The target is a Cutibacterium protein containing a Streptomyces killer toxin-like beta/gamma crystallin domain, and the sequence used here may cover just one domain of it. Its binding site spans several strands and neighboring loops, mixing aromatic, aliphatic and polar side chains.

Target sequence: MNFISSKAVKSGISIAAATAFAFSGIATAAPQAEAASKLVQVNCTKDHDLYITVDPKKNSWSRYCFKGHGSISVNLKGANLYISHGKKGHMWVSRTSSGWKNHSIEPVCAPLNPPLNISSISLY

Starting design, a 78-residue helical minibinder: LKKLTEEQEKELESLIKQIKVLLDNPEIYDEKLIDELISKALKIVSEISGLSEKYIRKSYDNEPNRIYDFLLAFFDSM

Computed backbone of the complex, before any changes:
């Protein structure tokens, strides 16, 4: 369950200094995102921020769900839909095994045509 | 994305089940009926997601099996 806590203590304010470091090149405000939930894979039957389907197969399909913020390495081949519940971010994607590119995650339901391979996910 | 109300959740689940029954049973398959059920389900999805029914149908080449898979994924993600 996602709670809006007091901003500082319960990490509500996205003390996302790691992200700031990556984009601003600023040396250090070395924060701890300690109260912020690290991006992890969760069971899709649980509360989640991001839902991805991969290449639907007969009698089953692969579903991958994630909750939190930050980055996680993945190896999803042929992702054809993502649904983000209120979160922005990006994915590293490719149509082949090389040529990885940035693809935005918006807080929407987004069919992915043609399907994409995903090697990492970041939620802001 | 909005949240499904309890009424929308029940209706969408029921529509998905009915669509599946038609897809799984060729002897009772009715193109007109399945298209009607899909339209009703996509109206709920459109209200929640902001995607138009036309866009969703185009994304899946208006193929009932593919739209069913999308509807199931959408319902599951909520």
């Amino acid at each position: 369950m996602n709670f809006i806590s007091s901003k500082a203590v319960k990490s509500g304010i996205s003390i996302a200094a790691a992200t700031a470091f990556a984009f601003s090149g600023i040396a250090t405000a070395a924060p701890q995102a300690e109260a912020a939930s690290k991006l992890v894979q969760v069971n899709c039957t649980k509360d989640h921020d991001l839902y991805i389907t991969v290449d639907p197969k007969k009698n089953s399909w692969s579903r991958y769900c994630f909750k939190g913020h930050g980055s996680i390495s993945v190896n999803l081949k042929g992702a054809n839909l993502y649904i983000s519940h209120g979160k922005k971010g990006h994915m590293w994607v490719s149509r082949t095994s090389s040529g990885w590119k940035n693809h935005s995650i918006e807080p929407v339901c987004a069919p992915l045509n043609p399907p994409l391979n995903i090697s990492s996910i970041s939620l802001y | 994305l909005k949240k499904l109300t309890e009424e929308q959740e029940k209706e969408l689940e029921s529509l998905i089940k009915q669509i599946k029954v038609l897809l799984d049973n060729p002897e009772i398959y009715d193109e007109k009926l399945i298209d009607e059920l899909i339209s009703k389900a996509l109206k709920i999805v459109s209200e929640i997601s902001g995607l138009s029914e036309k866009y969703i149908r185009k994304s899946y080449d208006n193929e009932p099996n593919r739209i069913y898979d999308f509807l199931l994924a959408f319902f599951d993600s909520m």

The structures and binding effects described here may be plausible, but all are computed and none is measured.

At the start, binder helix 4 lies across target H48, Y51, W61, R63, L81, H85 and C109. Helix 3 meets target P111, and two binder loop residues reach target V108 and C109. Each variant is made from, and compared with, the working design, meaning the best one so far.

We begin with L51W, L72W and M78T. Binder L51, in a loop, rests on target C109, L72 in helix 4 lies against target W61, and the terminal M78 grazes target I83 and H85. The combination is computed to be strongly unfavorable. No reliable binding pose emerges. The tryptophans may be too bulky, but the three effects cannot be separated.

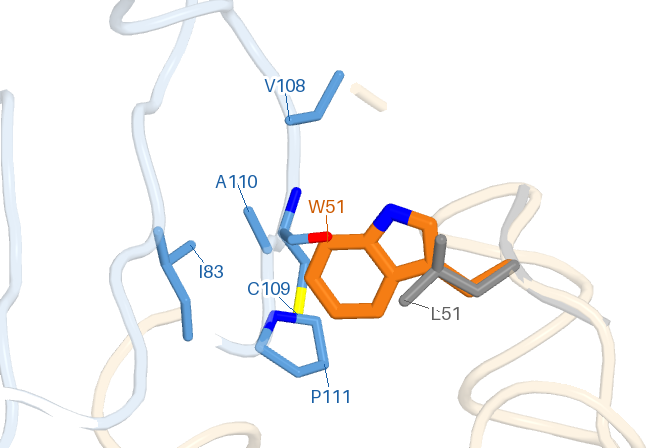
L51W overlaid on the earlier pose near target C109 and P111, with the old side chain gray, the new one orange and target residues blue. Dashes in these pictures mark polar contacts in a single prediction; the text follows the consensus of the predictions, so the two can differ.

F70M replaces a helix 4 ring that sits against target L81 and C109. This change is computed to be highly unfavorable. Methionine keeps L81 but loses C109, and the binder shifts, gaining hydrogen bonds elsewhere while giving up packing on target W61 and R63. The broad, rigid ring probably seats the helix better than a flexible chain does.

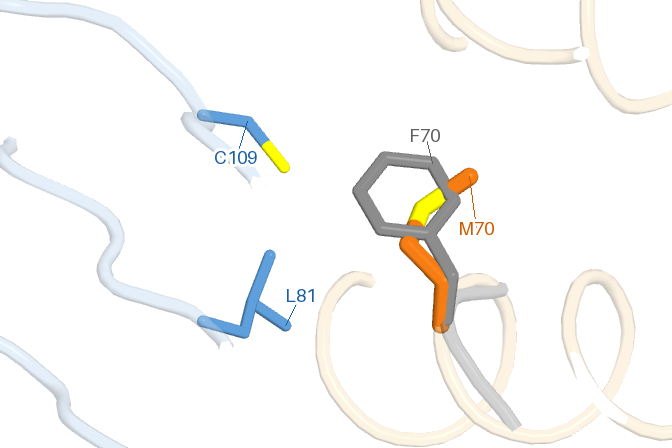
F70M beside target L81 and C109, with the old binder overlaid on the new pose.

The binder's first residue, a leucine touching target V108, becomes proline in L1P. The computed effect is very unfavorable, and the binder can no longer be placed with confidence. Proline's short, closed side chain may lack the reach to cover V108.

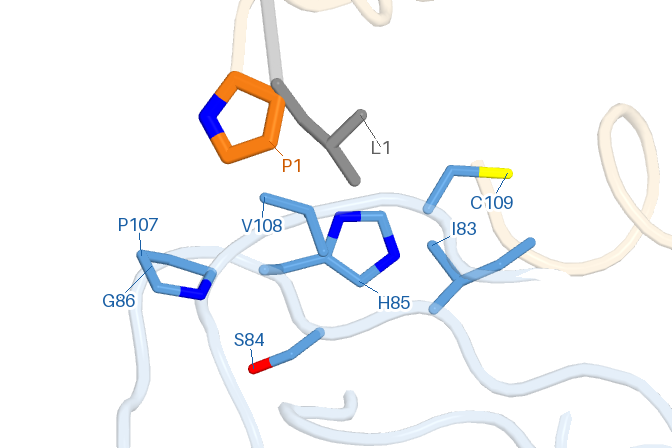
L1P overlaid on the earlier pose near target P107, V108 and C109.

D69L and L72P both fall in helix 4, where D69 brushes target P56 and W61, and L72 leans on that same tryptophan. Together they are computed to be strongly unfavorable. Binder L69 now meets target W61, P72 hardly reaches it, and the shifted pose separates binder Y55 from target P111. Proline lacks a backbone amide hydrogen and may distort the helix, though it is not tested alone.

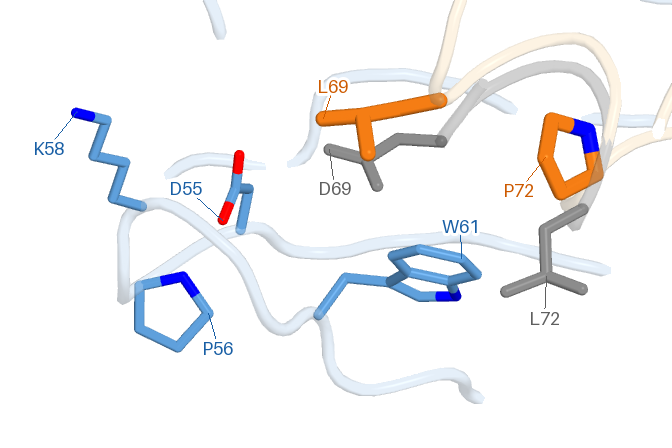
D69L and L72P with target P56 and W61.

L51Y puts tyrosine in place of the binder loop leucine on target C109. It is computed to be very unfavorable, leaving no dependable pose. As with the earlier tryptophan, a large aromatic side chain may not fit here.

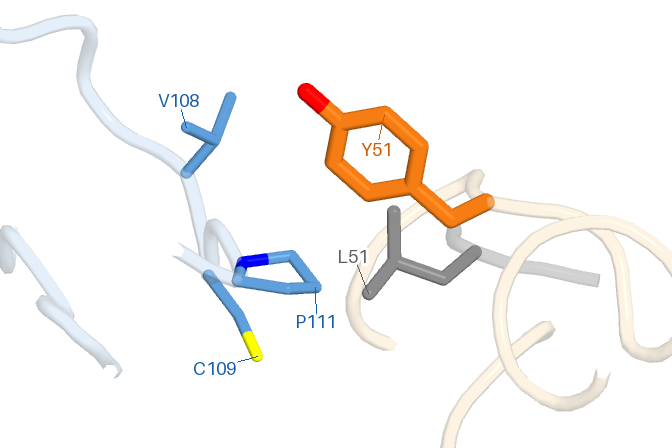
L51Y with target V108, C109 and P111.

Y55F removes the hydroxyl from a helix 3 tyrosine that lies on target P111. The change is computed to be favorable and enters the working design. Phenylalanine still covers the proline, while binder Y60 loses its own contact with it. The ring seems sufficient for this packing, but the contacts do not explain the gain.

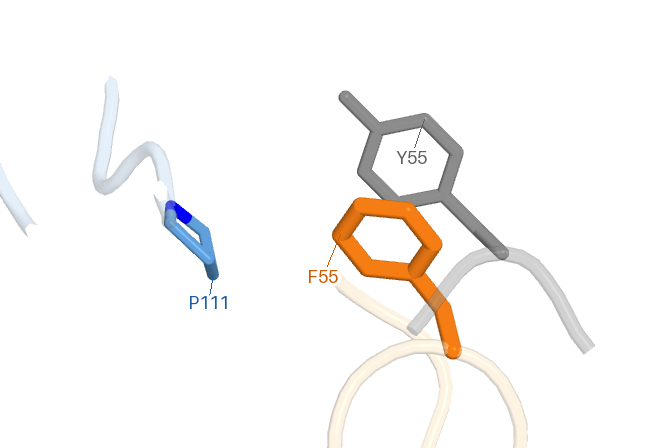
Y55F beside target P111.

N65Q and R66Q alter two helix 4 residues that have no lasting contact with the target. The pair is computed to be highly unfavorable. Neither glutamine engages the target, and binder S77 picks up target I83, so the interface offers no clear reason. An effect on the binder's own structure or charge is possible.

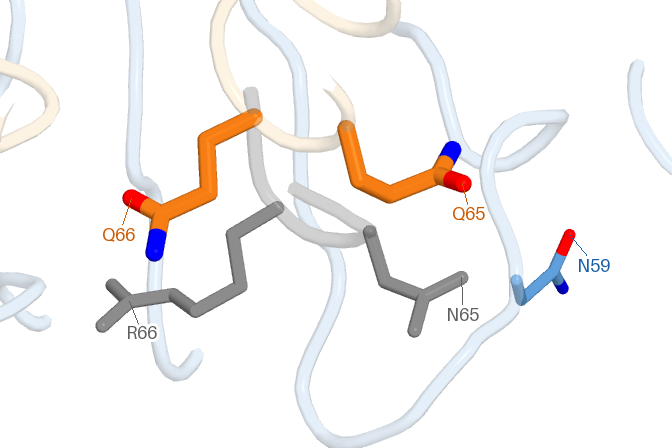
N65Q and R66Q with target N59.

A73S adds a hydroxyl to a helix 4 alanine nestled against target W61. This variant is computed to be unfavorable. Serine only skims its target neighbors, and binder D69 loses the contact it has with W61 in the working design. Looser packing around the tryptophan is the likely cost in this setting.

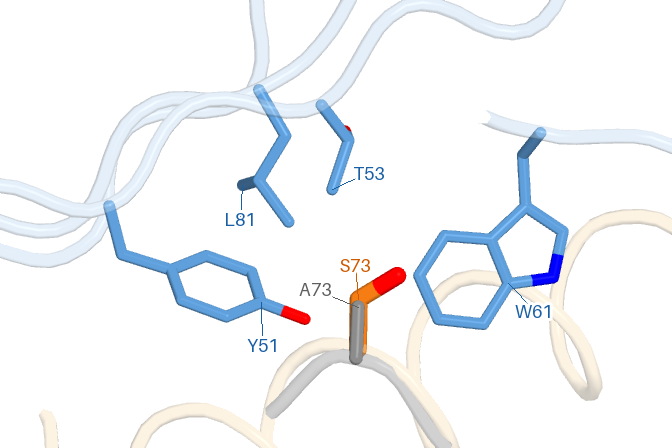
A73S among target Y51, T53, W61 and L81.

L1W and D69Y place aromatic rings where binder L1 meets target V108 and binder D69 meets target W61. Their joint effect is computed to be strongly unfavorable. The tryptophan spreads over target S84, H85, G86 and V108, and the tyrosine hydrogen bonds to target N59 while keeping W61. However, the pose moves and binder L51 loses a contact with target P111, so the additions may come at the expense of overall fit.

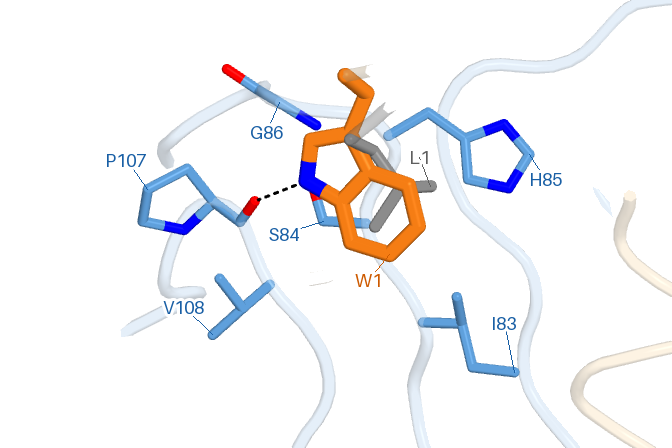
L1W near target S84, H85, G86 and V108, with the old binder overlaid on the new pose.

Next come S49W, F55M and M78T. Binder S49 in helix 2 lightly touches target C109, F55 covers target P111, and M78 now rests on target H85. The set is computed to be very unfavorable. No convincing complex is predicted, and crowding by tryptophan or lost packing at either of the other positions could be responsible.

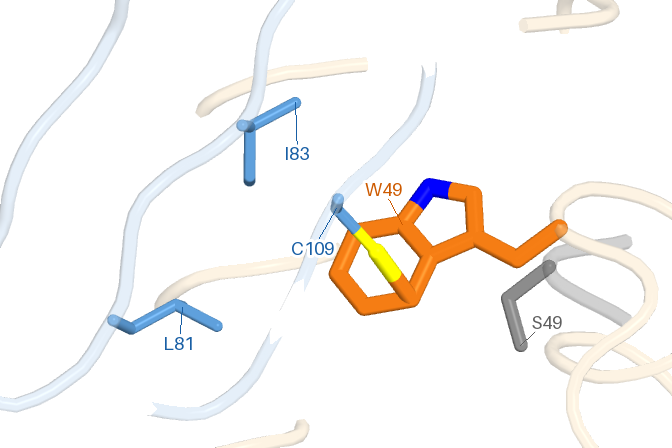
S49W with target L81, I83 and C109.

N65Q is now made alone, at a helix 4 position without steady target contact. It is computed to be unfavorable. Glutamine also stays off the target, but binder S59 loses its packing on target P111 and binder D69 leaves target W61, suggesting an indirect effect. The penalty is smaller than with R66Q included, so that change probably added harm of its own.

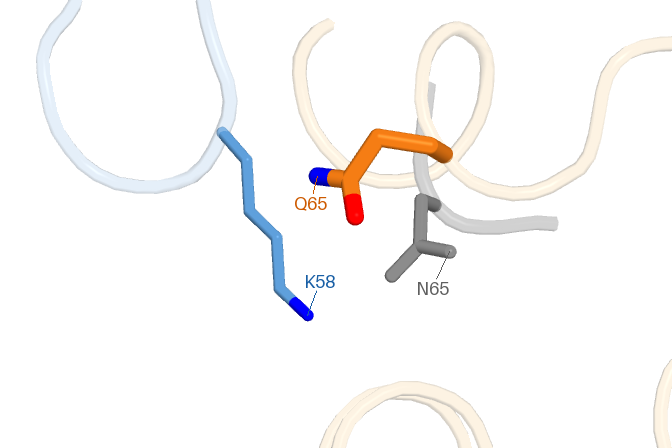
N65Q with target K58.

D69Q and A73S change two residues a helical turn apart, both lying against target W61. This pairing is computed to be favorable, and both changes join Y55F in the working design. Binder Q69 touches W61 and hydrogen bonds to its backbone, while S73 settles on target Y51. Binder Y60 and F70 also reach W61 as L72 leaves it. Since A73S alone was unfavorable, the longer, neutral glutamine may provide an anchor that lets serine fit, although D69Q is not tested alone.

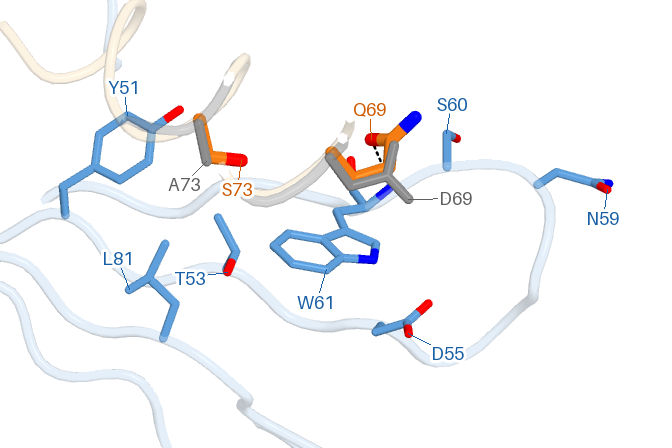
D69Q and A73S with target Y51, T53, S60 and W61.

L1H and D76L follow. Binder L1 contacts target V108, while D76 in helix 4 touches and hydrogen bonds to target Y51 and forms a salt bridge with target R63. The variant is computed to be highly unfavorable, and its pose is unresolved. Leucine can make neither polar interaction, and histidine is a more polar partner for valine, so either change could contribute.

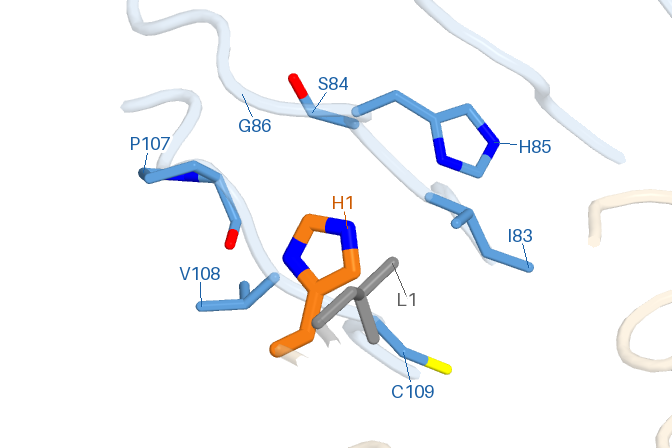
L1H overlaid on the earlier pose near target H85, P107 and V108.

Q69M and D76E replace the glutamine bonded to the backbone of target W61 and the aspartate paired with target Y51 and R63. The result is computed to be roughly neutral, and the working design stays as it is. Glutamate preserves both polar interactions and reaches target C44. Methionine keeps the W61 packing without the hydrogen bond, while binder S77 gains hydrogen bonds to target H48 and H85. Gains and losses may cancel.

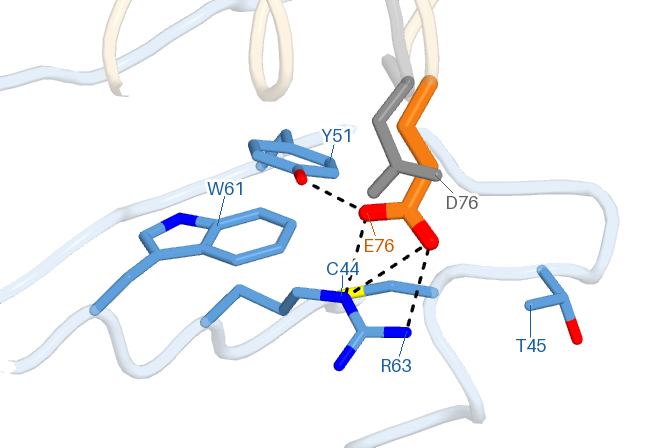
D76E with target C44, Y51 and R63.

F55G, Y60V and D76M act on the helix 3 rings touching target P111 and W61, respectively, and on the aspartate facing target Y51 and R63. Taken together, they are computed to be strongly unfavorable. No trustworthy pose remains. Losing two rings and a salt bridge could explain this, and glycine may also loosen the helix.

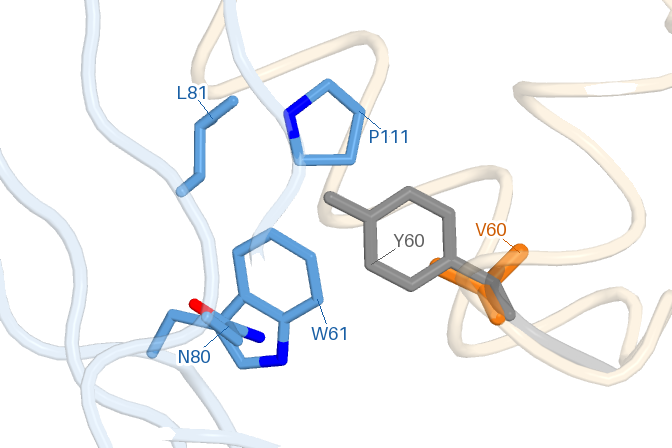
Y60V overlaid on the earlier pose near target W61, N80, L81 and P111.

Another variant combines K40Q, F55Y and L72D. Binder F55 lies on target P111, whereas K40 in helix 2 and L72 in helix 4 have no persistent target contact at this stage. It is computed to be favorable, and all three changes are kept. The restored tyrosine still covers P111, and Q40 and D72 make no steady contact, so the contacts leave the gain unexplained. A more negative, less hydrophobic binder surface might help.

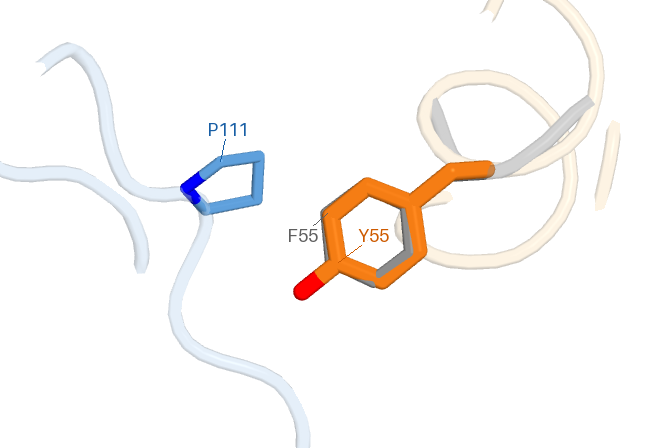
F55Y beside target P111.

L1W and S73M enlarge the binder leucine on target V108 and the binder serine on target Y51. The computed outcome is very unfavorable, with no well-defined pose. Methionine may crowd the close approach of helix 4, but L1W also appeared in an earlier unfavorable variant, so neither can be singled out.

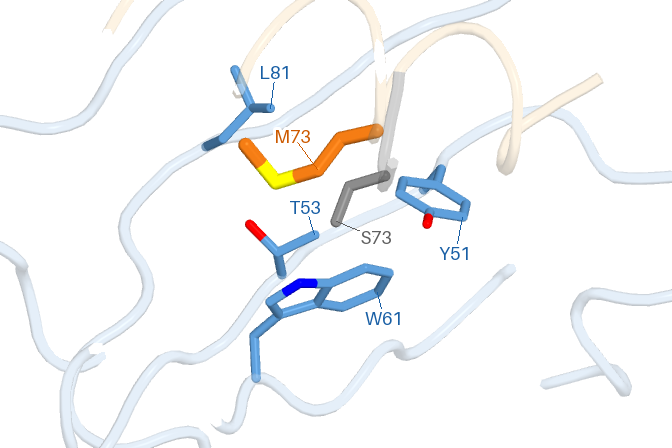
S73M among target Y51, T53, W61 and L81.

The best design overall carries K40Q, D69Q, L72D and A73S, with position 55 back at its original tyrosine. It is computed to be far more favorable than the start, and its interface is predicted with confidence.

Final design: LKKLTEEQEKELESLIKQIKVLLDNPEIYDEKLIDELISQALKIVSEISGLSEKYIRKSYDNEPNRIYQFLDSFFDSM

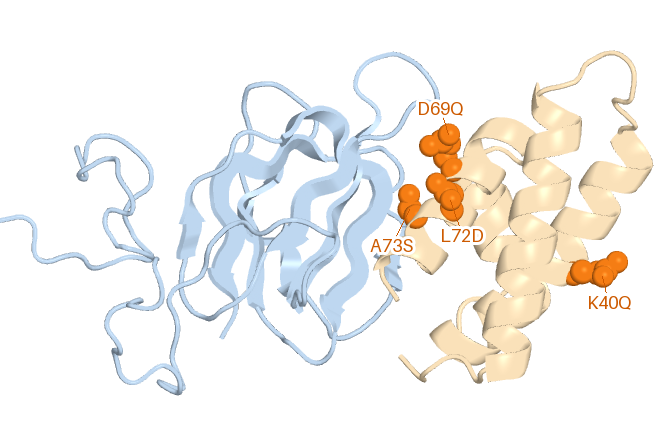
The whole final complex, with the target pale blue, the binder pale orange and side chains that differ from the start as orange spheres.

Against this target, the predictions favor hydrophobic packing over target L81, V108, C109 and P111. The binder supplies it with leucines at 1 and 51, phenylalanines at 70 and 74, and either tyrosine or phenylalanine at 55. Binder Y60 spans target W61 and P111 and hydrogen bonds to the backbone of target N80. Binder S59 adds to the P111 contact and S77 bonds through its backbone to target H48 and H85, though these two, like F74, are never varied.

Along helix 4, the predictions favor glutamine at 69, bonded to the backbone of target W61, together with a small serine at 73. They also favor an acidic side chain at 76 for target Y51 and R63, while position 72 accepts aspartate once it is out of contact. They argue against replacing binder L1 or F70, putting large aromatics at 51 or disturbing N65 and R66, and, on the weaker evidence of combined changes, against proline in helix 4, bulk at 73 or a nonpolar side chain at 76.